# Recognition of YoaB by a nanobody

The starting design was a nanobody (VHH) that set all three binding loops against the RutC family protein YoaB, covering a surface of helix, strands and loops. The structures and the verdicts on binding here were all computed rather than measured.

Target sequence: MTIVRIDAEARWSDVVIHNNTLYYTGVPENLDADAFEQTANTLAQIDAVLEKQGSNKSSILDATIFLADKNDFAAMNKAWDAWVVAGHAPVRCTVQAGLMNPKYKVEIKIVAAV

Starting design: QVQLVESGGGLVQPGGSLRLSCVASGFSLSTFSPTFIGWFRQAPGKEREGLSRISLLLPHYTSYSDSVKGRFTISRDNAKNTVYLQMNSLKPEDTAVYYCARIRRDKYEDSEKYYWGQGTQVTVSS

A model of the two together, with the target as the first chain:
């Protein structure tokens, strides 16, 4: 299977697809919003990316959630719980980490079947 | 080659309306990173001011500066590869050259890259 790289930059690609598997990292567009709204925005971006590839959130295999502040865990989960499909939750890891843009309260990396 | 061409400027009386168009070529409206089309303006002797932007990935996500909120509306027509700025209740203070730009936000550094159009003049005068 050929590796497909979409929106490739010198140091990284926005999307990589190989063996019917999509790799993507979403970051919020709404930099001044709280963690709930940033999570909802980032999840909506993930939905849009998967849709462009003929997939959907029920096909997400793995999600890694980075929070700038662990105290935002409940707000992030509120957005997640409203979005996730019952019975189709991915493997999930959530960690606190310094994020490279200081306005990011959340960053979400996914691996999905496509 | 990314290209943006503005049109729809002109002379209008105070209280009037104009619709600016920004036609994009040389890039897909499909995007996988934070990318926007934005409207800006620059009056003589002033710095370029950001007015509004619309997300290319999530087109219902729009933002406005306080100076234009409630008077200006950004929208887009994907079939025409065009972004619009509807300007209502125009004031003499809105007189400027209006630019659209493609704005690509870096995911990993706190920076944005701008790809500017050539501008269209808007004059609000009696």

Residues are numbered sequentially along each chain, not by an antibody scheme. In CDR1, binder F32 lay against target I6, V15, V49 and K52, while binder F36 rested on target E29. In CDR2, binder S55 hydrogen-bonded to that glutamate, and binder L57 and L58 covered the target helix around Q45. CDR3 supplied charge, with binder R104 pairing with target E9 and D14, and binder K107 with D14 as well. Binder Y108 leaned on target W12.

Each variant was made from, and compared with, the best design so far, called the working design.

## 1. T31R, L57Y, R105L

Together, the binder substitutions T31R, L57Y and R105L were expected to hurt severely. The variant could not be placed reliably on the target, so its contacts were unknown. The old residues had supplied a backbone hydrogen bond to target K52, nonpolar contact with the helix, and a hold on target E29 and L31. Disturbing any of these may have mattered.

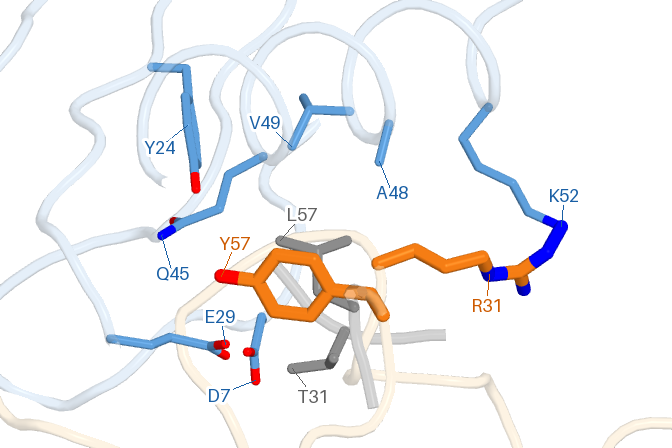
L57Y and T31R near target Q45, A48, V49 and K52, with old side chains gray, new ones orange and target residues blue. These views use one predicted model apiece and draw its polar contacts as dashes; a bond that most other predictions lack is treated as absent in the text.

## 2. F36R, R105H, K107A

The combination of F36R, R105H and K107A was computed to be unfavorable. Binder K107 had engaged target D14, T25, V27 and Y104, and alanine kept none of this. Binder R36 took over hydrogen bonding to the target E29 backbone, while binder H105 moved against target V27. Losing the well-connected lysine was a plausible cost, although binder F32 also lost its backbone hydrogen bonds.

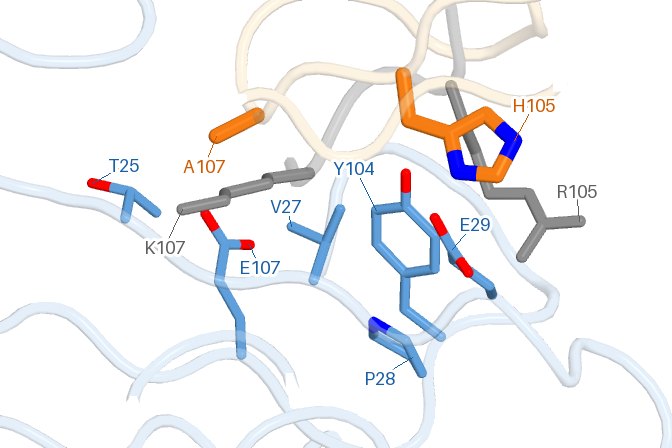
K107A and R105H near target T25, V27, E29 and Y104, with the old binder superimposed on the new pose.

## 3. S30I, F36P, E109I

S30I, F36P and E109I were expected to hurt. Both isoleucines only grazed the target, as their predecessors had, and proline gave up the ring's contact with target E29. Despite a new salt bridge from binder R102 to target D7, binder F32 lost its backbone hydrogen bonds, suggesting that the rigid proline had reshaped CDR1.

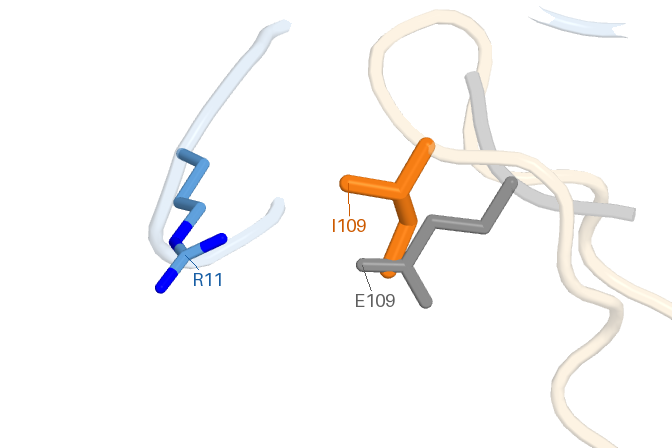
E109I shown with target R11.

## 4. T31S, F32Y, R104K

T31S, F32Y and R104K were computed to be favorable, and this variant became the working design. Binder Y32 kept the phenylalanine's nonpolar contacts and added a hydrogen bond to target Q53, though its backbone bond to target D7 disappeared. Binder S31 preserved the backbone bond to target K52, and binder K104 paired with target E9 alone. Binder Y108 also reached target M100. No single substitution could be credited.

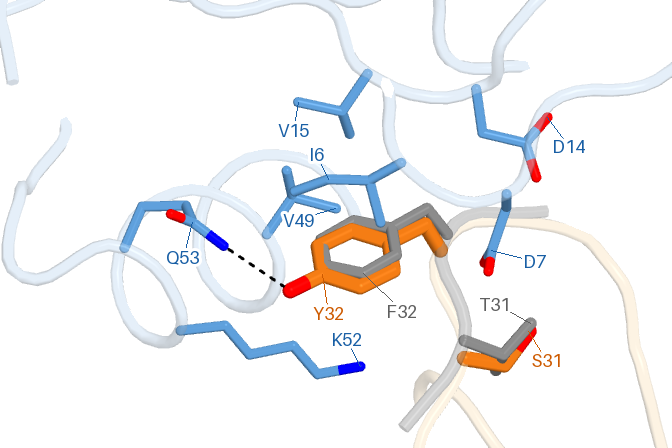
F32Y and T31S among target I6, V15, V49, K52 and Q53.

## 5. S31G, L58F, D106N

With S31G, L58F and D106N, the computed result was strongly unfavorable. Binder F58 extended the leucine's footprint to target E29 and N41, while binder position 106 stayed peripheral. However, binder positions 30 and 31 both lost hydrogen bonds to target K52. Glycine may have loosened CDR1, or the larger ring may have fitted the helix poorly.

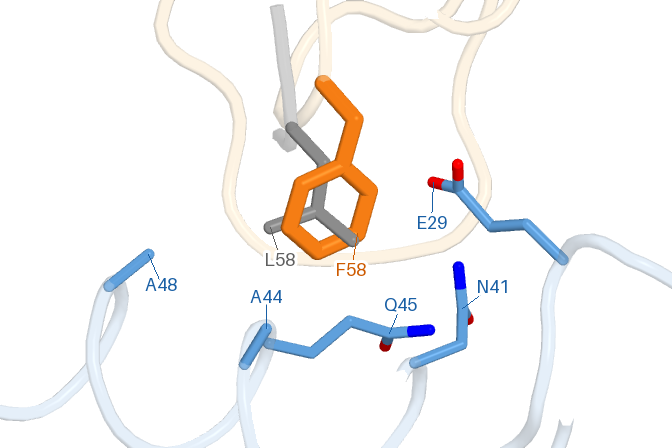
L58F beside target E29, N41, A44 and Q45.

## 6. S33Y, T35F, Y61K

Introducing S33Y, T35F and Y61K was expected to hurt. Binder Y33 traded the serine's hydrogen bond with target D14 for contact and a backbone bond with target D7. Binder Y61 had lain against target E29 and N30, but its replacement found no lasting partner, nor did binder F35. Binder P34 also left target V27, so the losses seemed to outweigh the gain.

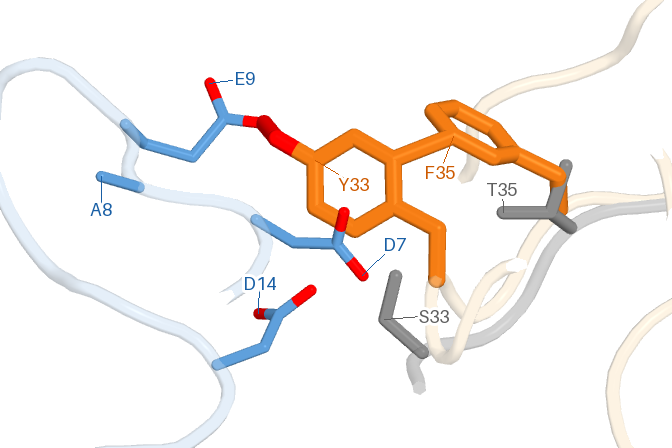
S33Y and T35F with target D7, E9 and D14.

## 7. Y61L, Y108S, D110E

Y61L, Y108S and D110E were computed to be highly unfavorable. Leucine barely reached target E29, and serine could not replace the ring that had covered target W12 and M100. Binder E110 kept the aspartate's charge but lost its salt bridge to target K103. Both tyrosines probably offered useful broad surfaces, though neither was tested alone.

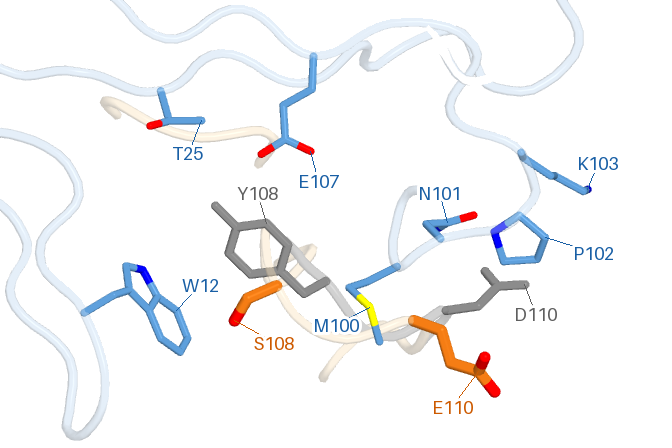
Y108S and D110E near target W12, M100 and K103.

## 8. P34L

The single substitution P34L was expected to help and was carried forward. Proline had touched target V27 and E29, whereas leucine held only V27. Hydrogen bonds from binder Y32 and S33 to target Y24 and D14 also vanished, so the contacts did not explain the gain. Leucine may have fitted the valine more closely or relaxed the loop's backbone.

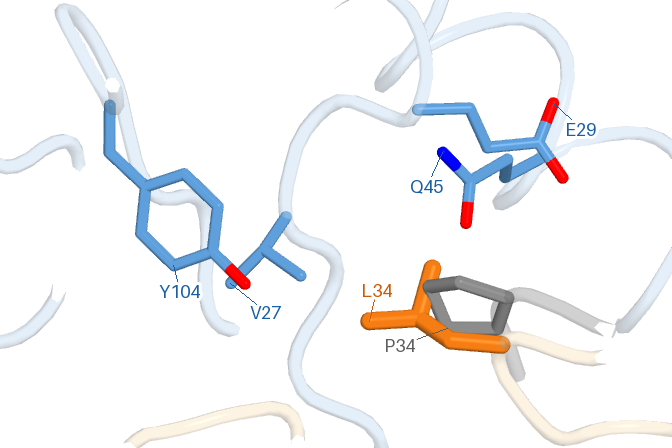
P34L beside target V27 and E29.

## 9. F36A, S55L, D110P

The variant carrying F36A, S55L and D110P was expected to hurt badly. Alanine removed the ring resting on target E29, and leucine replaced a hydrogen bond to that carboxylate with nonpolar contact. Binder Y61 withdrew from the same loop. A new salt bridge from binder R53 to target E29, and contact between binder P110 and target P102, apparently could not compensate.

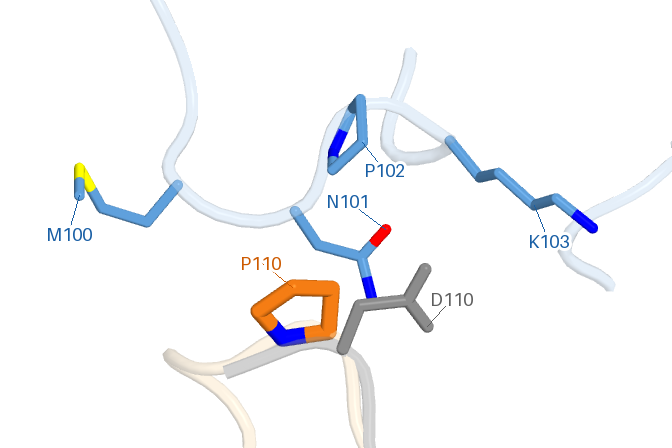
D110P alongside target M100, N101, P102 and K103.

## 10. E109S

E109S was computed to be essentially neutral and was not kept. The glutamate had only brushed target R11, and serine did the same to target N101, consistent with a position at the rim. Binder K107 gained contact with target W12, while binder Y61 left target E29 and N30.

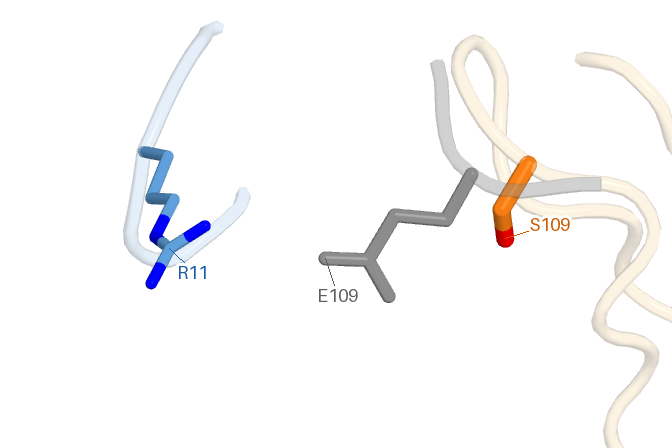
E109S shown with target R11.

## 11. L58Q, K104N, R105S

A strongly unfavorable result was computed for L58Q, K104N and R105S. Binder Q58 exchanged contact with target A44 for hydrogen bonds to target E29 and N41. Both shortened CDR3 residues lost their target partners (E9, E29 and L31), and binder K107 lost its salt bridge to target D14. Removing positive charge opposite an acidic surface was a likely cost.

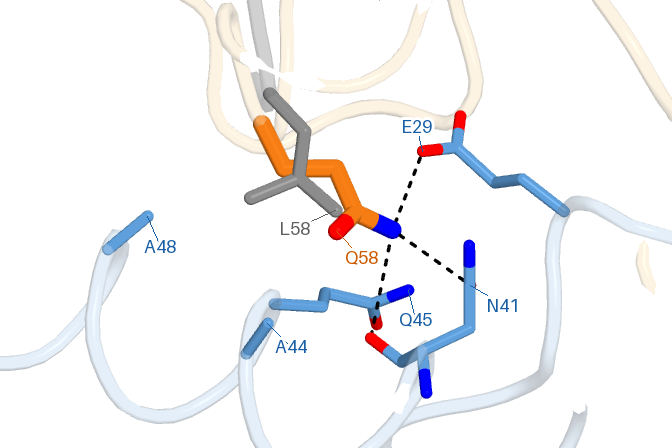
L58Q near target E29, N41, A44 and Q45.

## 12. L57Y, D106I, Y108I

L57Y, D106I and Y108I were expected to hurt greatly. Both isoleucines touched target W12, but the old tyrosine's contact with target M100 was gone, as was the backbone bond from binder K107 to target Y104. Binder Y57 retained target Q45 and A48 but lost V49, suggesting that the ring could not settle where leucine had.

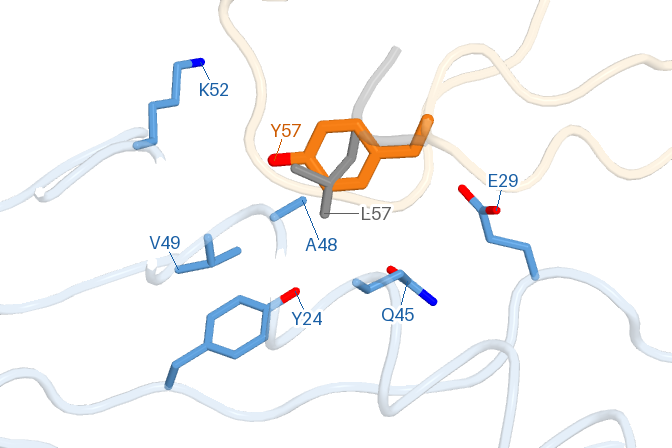
L57Y against target Q45, A48, V49 and K52.

## 13. L34I, L57Y, Y61F

Combined, L34I, L57Y and Y61F were computed to be very unfavorable. Binder I34 kept target V27 and added E29, but binder F61, lacking the hydroxyl, only skimmed target E29 and N30. Binder Y57 exchanged the leucine's helix contacts for target K52. Tyrosine at 57 had again accompanied a large setback, pointing to poor fit without isolating it.

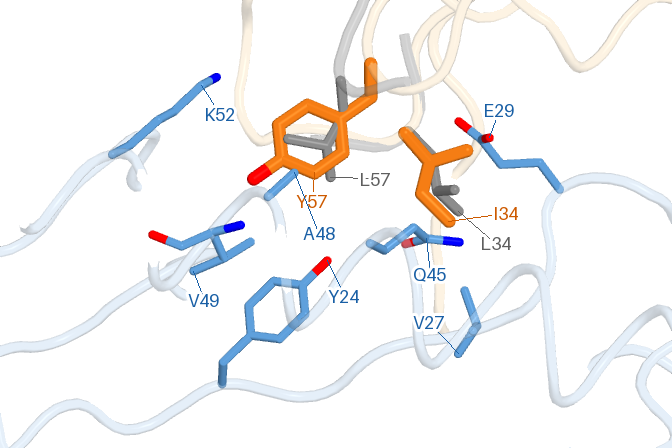
L57Y and L34I with target V27, E29, Q45 and K52.

## 14. L29D, S30N, S33L

L29D, S30N and S33L were expected to help, and all entered the working design. Where serine had scarcely touched, binder L33 lay against target D7, D14 and Y24. Binder N30 gave up the serine's bond to target K52 for a backbone-to-backbone bond with target D7, which also engaged binder S31, K104 and the L33 backbone. Binder Y32 lost target V15, V49 and Q53, and binder position 29 stayed out of contact. CDR1 appeared to have regrouped around target D7.

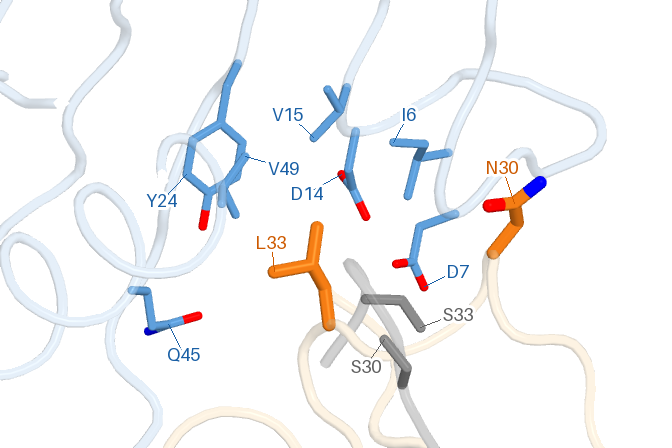
S33L and S30N near target I6, D7, D14 and Y24.

## 15. L33N

On its own, L33N was computed to be unfavorable. Asparagine hydrogen-bonded to target D14 but surrendered the leucine's contacts with target D7 and Y24. Binder K107 lost its salt bridge to target D14, although binder K104 gained one to target E9. Since the two side chains are similar in size, nonpolar contact seemed worth more here than the new hydrogen bond.

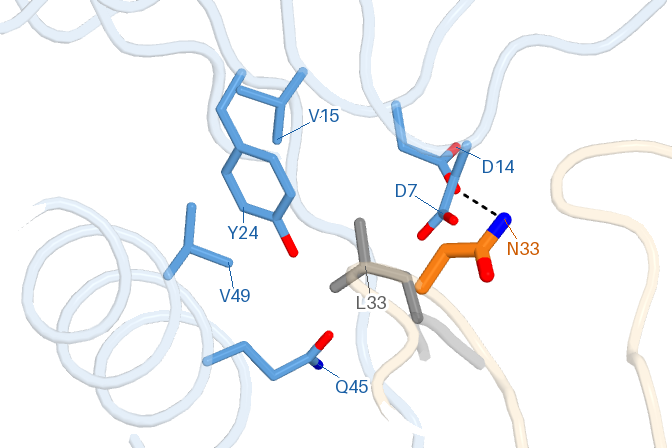
L33N among target D7, D14 and Y24.

## 16. S31T, L34P, K104H

The set S31T, L34P and K104H was expected to hurt severely. Target D7 lost its bonds to binder positions 30, 31 and 104, histidine being shorter than lysine and usually uncharged. The restored proline hardly reached target V27, in keeping with the earlier preference for leucine. Binder Y32 regained target V15, V49 and Q53 without rescuing the variant.

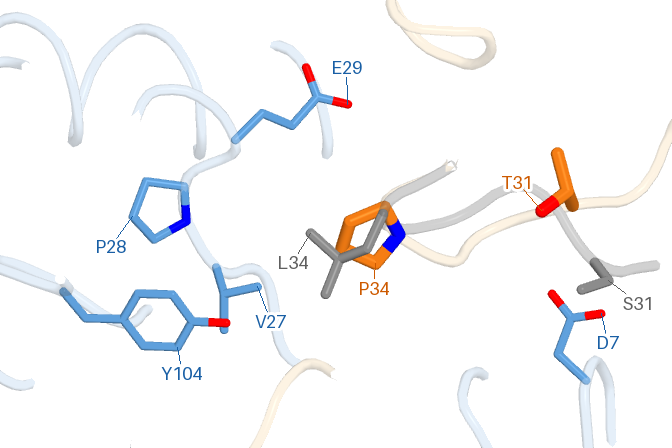
L34P and S31T with target D7, V27 and E29.

## 17. N30D, Y32F, L33G

For N30D, Y32F and L33G, the computed effect was unfavorable. Binder D30 left target D7 for a salt bridge with target K52, and binder F32 recovered target V15 and V49. Glycine, however, lost the leucine's hold on target D7, D14 and Y24, and binder K104 switched from target D7 to D14. Dismantling the network around target D7 was a plausible cause.

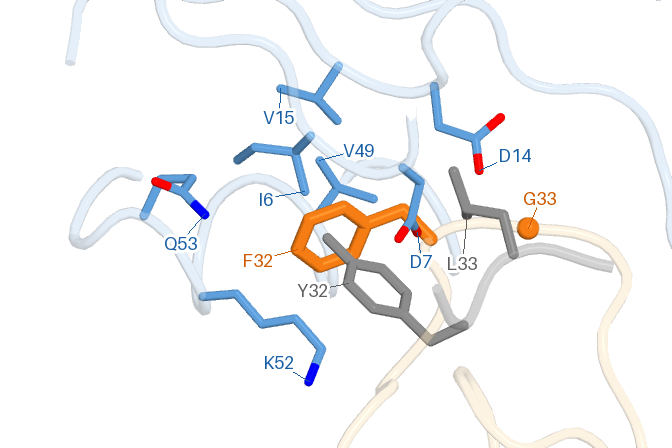
Y32F and L33G near target I6, D7, D14, V15 and V49.

## The final design and what YoaB favored

Variant 14 was the best overall, with predicted binding far better than that of the starting design. It carried L29D, S30N, T31S, F32Y, S33L, P34L and R104K.

Final design: QVQLVESGGGLVQPGGSLRLSCVASGFSDNSYLLTFIGWFRQAPGKEREGLSRISLLLPHYTSYSDSVKGRFTISRDNAKNTVYLQMNSLKPEDTAVYYCARIKRDKYEDSEKYYWGQGTQVTVSS

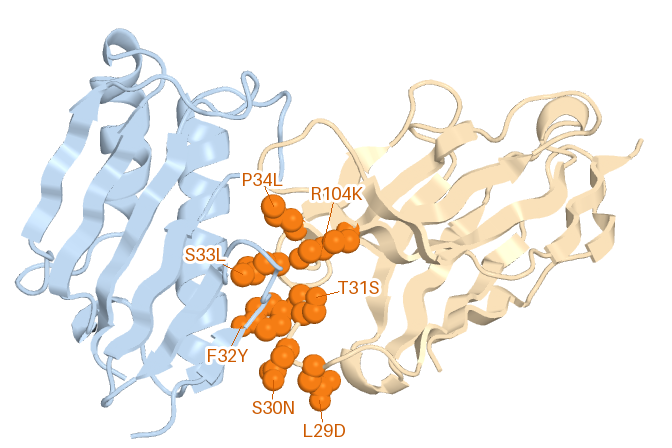
The whole final complex, with the target pale blue, the binder pale orange and side chains that differ from the start as orange spheres.

The predictions favored a CDR1 whose positions 30 to 33 hydrogen-bonded to target D7, largely through the backbone, with an aromatic ring at binder 32 against target I6 and K52. The clearest evidence came from single substitutions: leucine beat asparagine at binder 33, beside target Y24, and beat proline at binder 34, beside target V27.

The other preferences were inferred from combined substitutions. Long, positive side chains at binder 104, 105 and 107 suited the acidic surface around target D7, E29 and D14. Leucines at binder 57 and 58 suited the helix, and tyrosine at binder 108 suited target W12 and M100. Binder F36, S55 and Y61 were best retained around target E29 and N41.

The predictions argued against tyrosine at binder 57, glycine at 31 or 33, shrinking the contacting aromatic residues, and stripping positive charge from CDR3. New contacts seldom made up for losing these anchors.